# Nanobody mutations against a DUF3572 family protein

The target is a DUF3572 family protein from Pseudomonadota, possibly one domain of it.

Target sequence: MGNVISSSRELAASFDAKLNDEILAAHERDDRNALVELYRQAADREESRADLDGMCFFLTYAWIFALEMDHDLQEELCARLRAHGRVDE

Starting nanobody: EVQLLESGGGEVQPGGSLRLSCAASGFTFSDYFLSWYRQAPGKQREWVSYITSIGNTSYAESVKGRFTISRDNAKNTLYLQMSSLRAEDTAVYYCAKLGKGSKRVIDDDSYDVWGQGTLVTVKP

A model of the two together, with the target as the first chain:
């Protein structure tokens, strides 16, 4: 989990300190529902930059938290990862 | 089977407009990134535009401000609205689906399914 926060800052550092700060705050309060949404937002930003590896990195963490929380985004996140070959069919 | 089928090509005068369509089948359309490519006679195929699964778009510099990519996930259809057409836009236009494991969205070898193409001719 600490590596996720550090890696998230590295990938997002150039443009979105606000999103990084929100992710850090959600980790500090252990708000895993918020983390699903925030990591999905980070993935969407990397998608807008055509950074496929960065996008999939954040999608993976969003999906892990979504599985833990039985979150409604589970299927969407899994489908996006599957479309990029990061999850087996 | 996975298929892409382009339509809407034709002849047009310089400055004119044309809308291309790409009908998709055999895969969950909304999950995938899609691109338009074009190939003029005797030239290498070049990337024109992509649209991501969530609707983000990007354009080659040569078409920025004149072309608009869009998708209708309910109809499994990709579009390219072309305006202010020039003679250098004459080409066969292809739609393509990004393949799994791809690293770069604008590399044509990242695309695993291609349509047959539709010809756009801009008369000089």
């Amino acid at each position: 989990m600490g590596n996720v926060i550090s890696s998230s800052r590295e990938l997002a550092a150039s443009f979105d300190a606000k999103l990084n700060d929100e992710i850090l705050a959600a980790h500090e309060r252990d708000d895993r529902n918020a983390l699903v949404e925030l990591y999905r937002q980070a993935a969407d930003r990397e998608e807008s930059r055509a950074d496929l590896d960065g996008m999939c990195f954040f999608l993976t963490y969003a999906w892990i938290f979504a599985l833990e929380m039985d979150h409604d985004l589970q299927e969407e996140l899994c489908a996006r990862l599957r479309a990029h070959g990061r999850v087996d069919e | 089977e996975v298929q892409l089928l382009e339509s809407g090509g034709g002849e047009v005068q310089p400055g004119g407009s044309l809308r291309l369509s790409c009908a998709a089948s055999g895969f969950t359309f909304s999950d995938y990134f899609l691109s338009w490519y074009r190939q003029a006679p005797g030239k290498q195929r070049e990337w024109v535009s992509y649209i991501t699964s969530i609707g983000n778009t990007s354009y080659a510099e040569s078409v920025k401000g004149r072309f608009t990519i869009s998708r209708d996930n309910a109809k499994n259809t990709l579009y390219l609205q072309m305006s202010s057409l020039r003679a250098e836009d004459t080409a066969v236009y292809y739609c393509a689906k990004l393949g799994k494991g791809s690293k770069r969205v604008i590399d044509d070898d990242s695309y695993d399914v291609w349509g047959q193409g539709t010809l756009v001719t801009v008369k000089p």

The site spans two target stretches, D44 to M55 and A79 to E89, each part helix and part loop. It mixes acidic residues (D44, E47, D53, D88, E89) with nonpolar ones such as A50, L52, A79 and A83.

Structures and effects on binding all come from computation rather than measurement. Each trial mutates the parent sequence, meaning the best nanobody so far, and is compared with it. Numbering is sequential along each chain.

## 1. What does S to F at position 53 do?

It ranks far worse. In the binder's CDR2, S53 hydrogen-bonds to target E47 through both backbone and side chain. Phenylalanine removes the hydroxyl and probably crowds the carboxylate, and the variant cannot be placed reliably on the target.

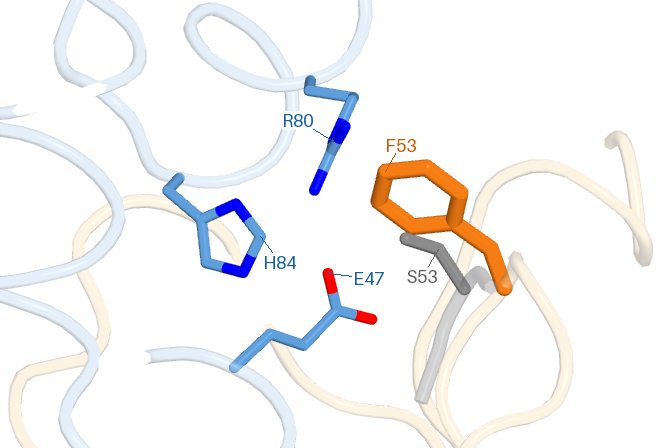
S to F at position 53, with the old side chain gray, the new one orange, and target E47, R80 and H84 blue. In every panel, a dashed line is a polar contact in that particular model; the text counts only contacts that most of the models share.

## 2. How do R to G at position 104 and V to T at position 105 fare?

Together they are expected to hurt greatly. In CDR3, R104 only grazes target L52, while V105 rests against target A50 and L52. The variant has no dependable binding geometry. Threonine may be too polar for this patch, or glycine may loosen the loop.

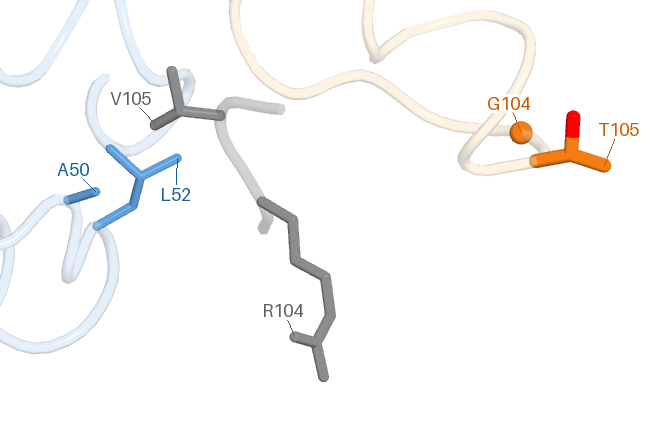
R to G at position 104 and V to T at position 105, overlaid on the earlier pose, with target A50 and L52.

## 3. What follows from K to E at position 100?

The design ranks far worse. K100 in CDR3 lies against target H84 and G85 and forms a salt bridge with E89. Glutamate reverses the charge, probably turning attraction into repulsion, and no convincing complex emerges.

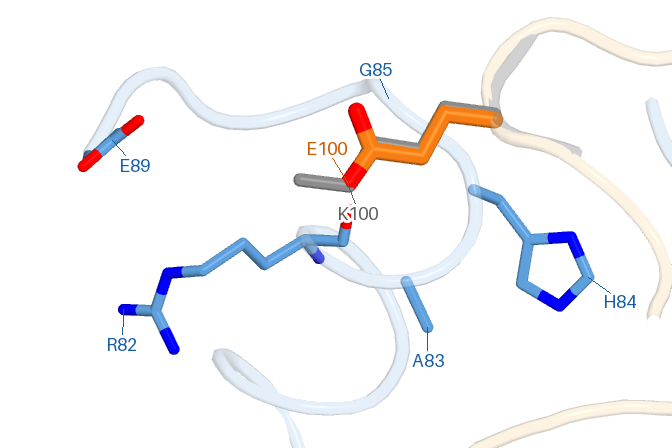
K to E at position 100, with target H84, G85 and E89.

## 4. Does Y to L at position 32 help or hurt?

It is expected to hurt. Y32 in CDR1 covers target A83, whereas the leucine variant's placement is uncertain. A flat ring may shield alanine's methyl group better than a branched chain does.

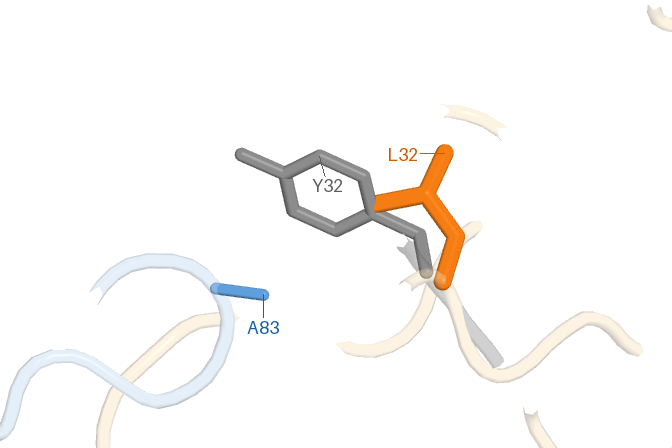
Y to L at position 32, with target A83.

## 5. What about Y to V at position 32?

This also ranks worse, again without a trustworthy pose. Valine is shorter still, so it may fail to replace the tyrosine's contact with target A83.

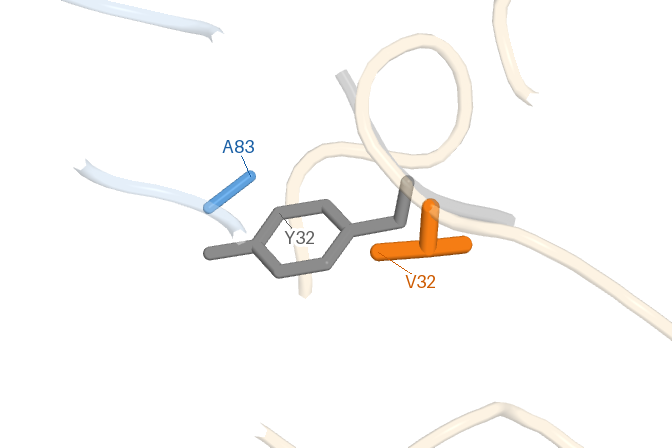
Y to V at position 32, with target A83.

## 6. What happens with K to R at both positions 100 and 103?

The pair ranks better and enters the parent sequence. Binder R100 keeps the contact with target G85 and the salt bridge to E89. It gives up packing against H84, but leans on E89 and hydrogen-bonds to the target backbone at R82 and V87, as arginine's several donors allow.

Binder K103 has a salt bridge to target D53 but sits near the like-charged R86. R103 has neither interaction and only brushes target L52 and D53. The gain could reflect added hydrogen bonds, reduced repulsion or both.

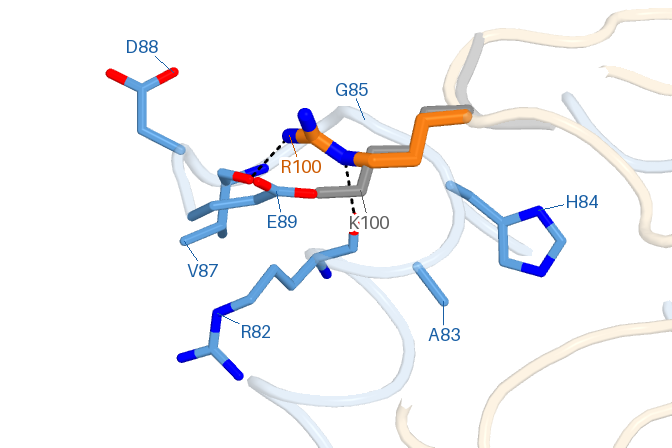
K to R at position 100, with target R82, G85, V87 and E89.

## 7. How do F to Y at position 33 and R to G at position 103 fare?

They rank far worse. F33 in CDR1 nestles among target E47, L52 and H84, while binder R103 makes little contact. The variant finds no clear position on the target. An added hydroxyl may fit poorly, or glycine may make CDR3 too flexible, but this trial cannot separate the two.

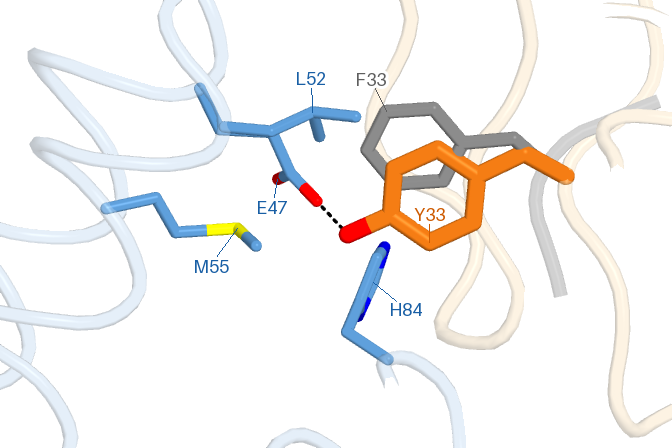
F to Y at position 33, with target E47, L52, M55 and H84.

## 8. What does I to L at position 54 do?

It is expected to help and is carried forward. Both versions of this CDR2 residue lie against target D44 and E47 and make a backbone hydrogen bond to E47. Leucine's different branching may fit more comfortably, though the unchanged contacts do not explain the gain.

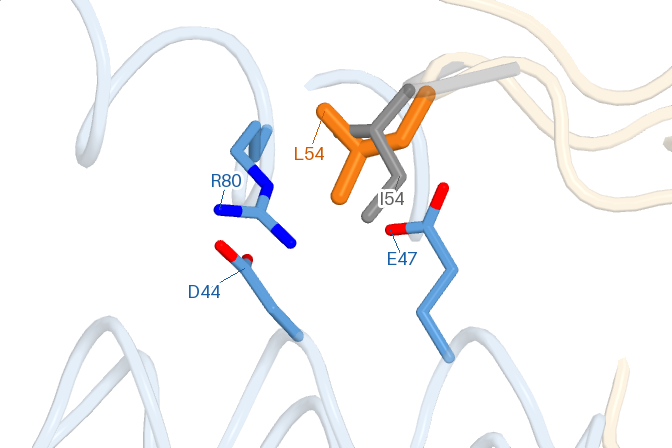
I to L at position 54, with target D44, E47 and R80.

## 9. Does S to I at position 53 help or hurt?

It is expected to hurt greatly, and the modelled complex is unreliable. Like phenylalanine, isoleucine adds bulk and cannot reproduce serine's side-chain hydrogen bond to target E47. Both results suggest a need for a small, polar residue.

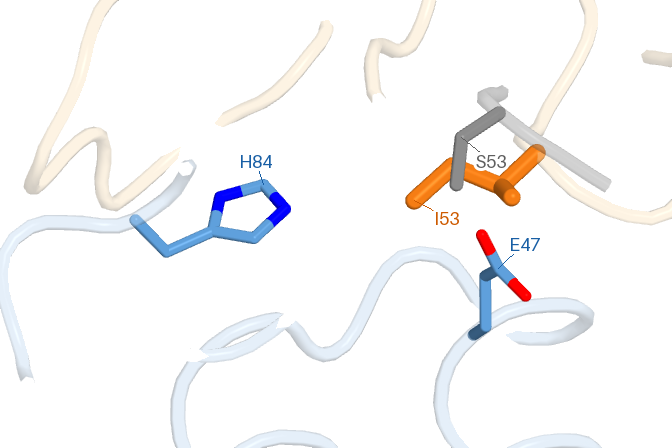
S to I at position 53, with target E47 and H84.

## 10. What follows from T to A at position 52 and S to D at position 102?

The design ranks far worse, with its placement unresolved. T52 in CDR2 touches and hydrogen-bonds to target E47, while S102 in CDR3 only skims target L52. Alanine removes the bonding hydroxyl, and aspartate brings negative charge toward an acidic site. Either could be responsible.

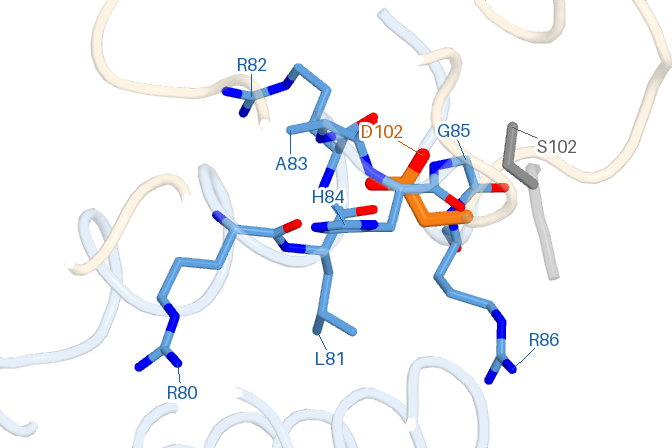
S to D at position 102, overlaid on the earlier pose, with target R80 through R86.

## 11. What happens with D to L at position 31?

It ranks better and joins the parent sequence. D31 in CDR1 hardly reaches target A79 and A83, whereas L31 settles against A79. Binder L98 in CDR3 also gains contact with target L52. A nonpolar side chain probably suits the alanine surface better than a carboxylate, which prefers water.

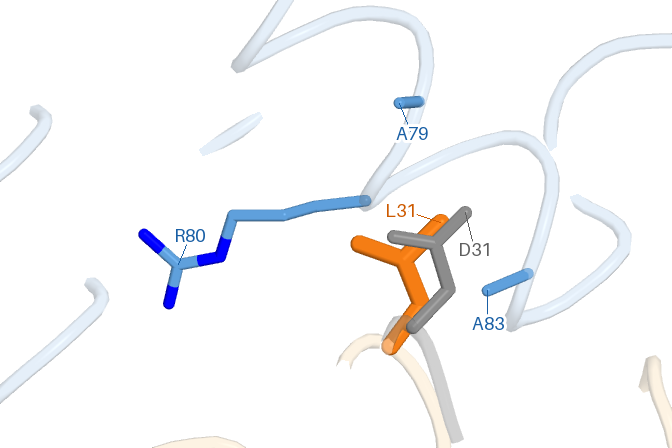
D to L at position 31, with target A79, R80 and A83.

## 12. How does L to Y at position 54 fare?

It ranks far worse. Tyrosine keeps leucine's contacts with target D44 and E47, lies against R80, and hydrogen-bonds to E76 and R80. Binder R103 also gains packing against target D53. These contacts do not explain the loss, a reminder that a richer-looking interface need not rank better.

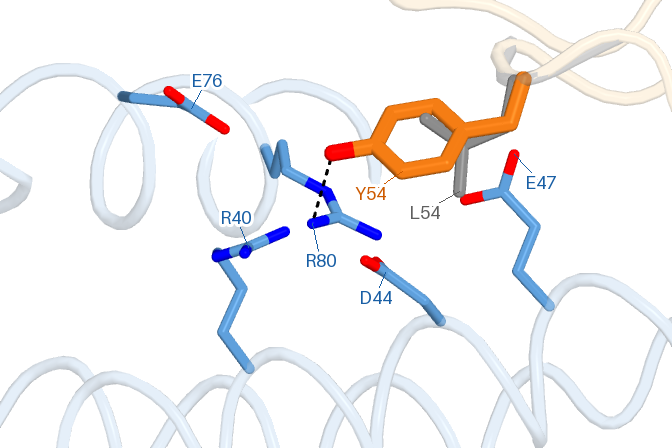
L to Y at position 54, with target D44, E47, E76 and R80.

## 13. What does R to I at position 103 do?

It is expected to hurt greatly. Binder R103 only brushes target L52 and D53, yet with isoleucine the nanobody shifts and this position makes no lasting contact. A hydrophobic residue here may alter how CDR3 sits.

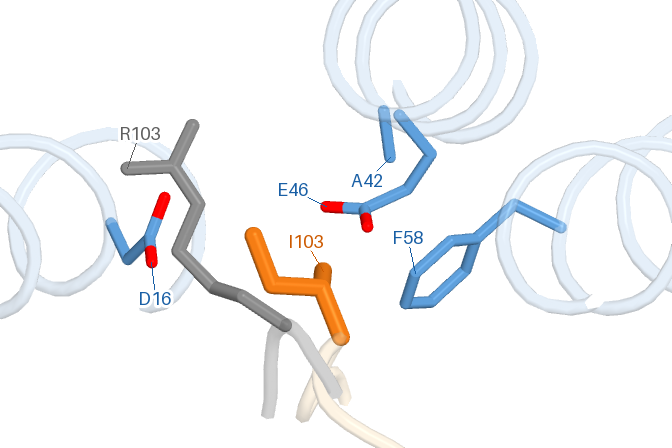
R to I at position 103, with the earlier binder overlaid on the variant's pose beside target D16, A42, E46 and F58.

## 14. What about R to T at position 103?

It ranks about the same, so the parent sequence keeps arginine. Both residues lightly touch target L52 and D53, suggesting that positive charge is dispensable here. Threonine branches like isoleucine, so polarity or smaller size may explain why it is tolerated.

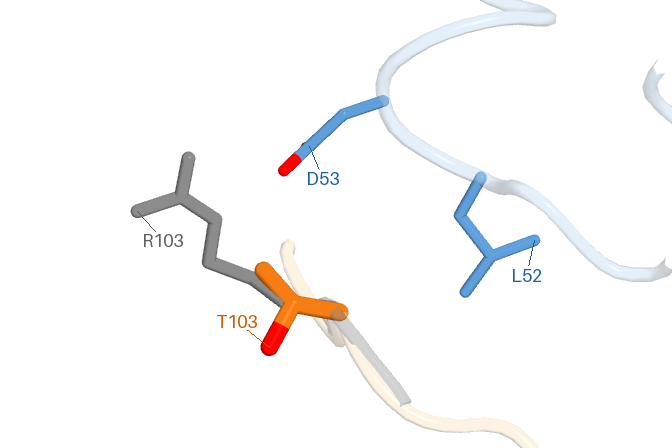
R to T at position 103, with target L52 and D53.

## 15. What follows from R to M at position 100 and V to F at position 105?

The pair ranks far worse and yields no credible pose. Methionine cannot replace arginine's salt bridge to target E89 or its hydrogen bonds to R82 and V87. Phenylalanine may also overfill valine's place against target A50 and L52. Each mutation's share is unknown.

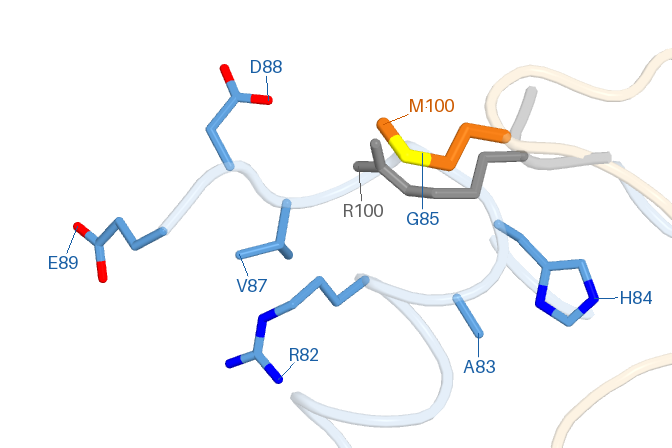
R to M at position 100, with target R82, G85, V87 and E89.

## 16. Do Y to W at position 32 and V to L at position 105 help or hurt?

They are expected to hurt. Binder W32 loses tyrosine's steady contact with target A83, while L105 still meets target A50 and L52. Binder F33 gains target M55, but binder Y50 and L98 lose target A50 and L52, respectively. Either larger side chain may disturb the surrounding fit.

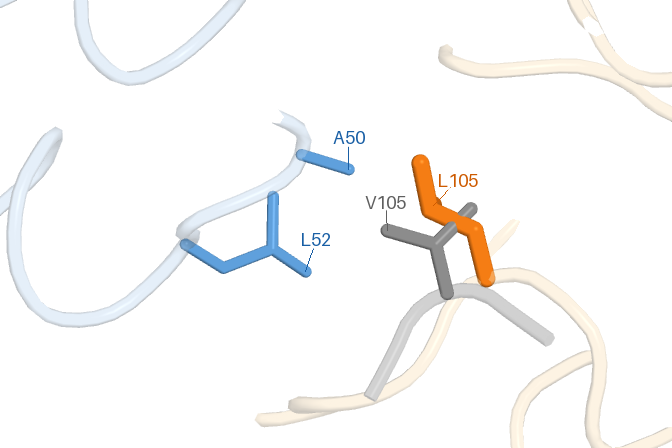
V to L at position 105, with target A50 and L52.

## The resulting design

The best design ranks far better than the start. It carries D to L at position 31, I to L at position 54, and K to R at positions 100 and 103, and its interface is predicted with confidence.

Final nanobody: EVQLLESGGGEVQPGGSLRLSCAASGFTFSLYFLSWYRQAPGKQREWVSYITSLGNTSYAESVKGRFTISRDNAKNTLYLQMSSLRAEDTAVYYCAKLGRGSRRVIDDDSYDVWGQGTLVTVKP

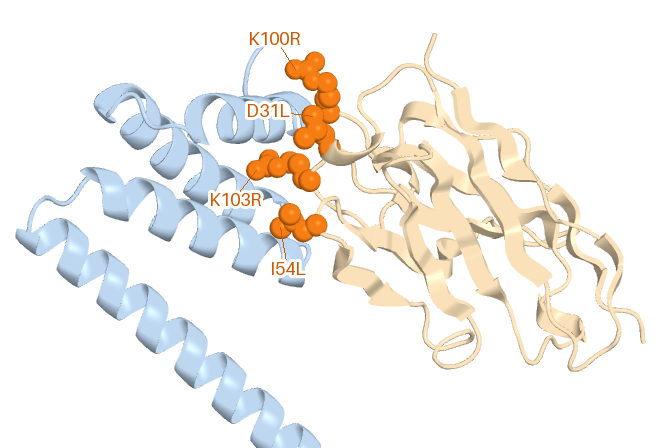
The final complex, with the target pale blue, the binder pale orange, and side chains that differ from the start as orange spheres.

## What this target wants from a binder

The predictions favor small hydroxyl-bearing residues at binder positions 52 and 53 to hold target E47. They also favor arginine at 100, tested alongside arginine at 103, to engage target E89 and the nearby backbone. Binder G101 adds a backbone hydrogen bond to target H84.

Around these polar anchors, the preferred binder has leucine at 31 on target A79, tyrosine at 32 on A83, and leucine at 54 on D44 and E47. Its nonpolar F33, L98 and V105 gather around target L52, while position 103 accepts arginine or threonine.

The predictions argue against bulky nonpolar residues at binder position 53, negative charge at 100, leucine or valine at 32, tyrosine at 54 and isoleucine at 103. Mutations at 33, 52, 102, 104 and 105 rank poorly too, but were tried only in pairs, so those warnings are less certain.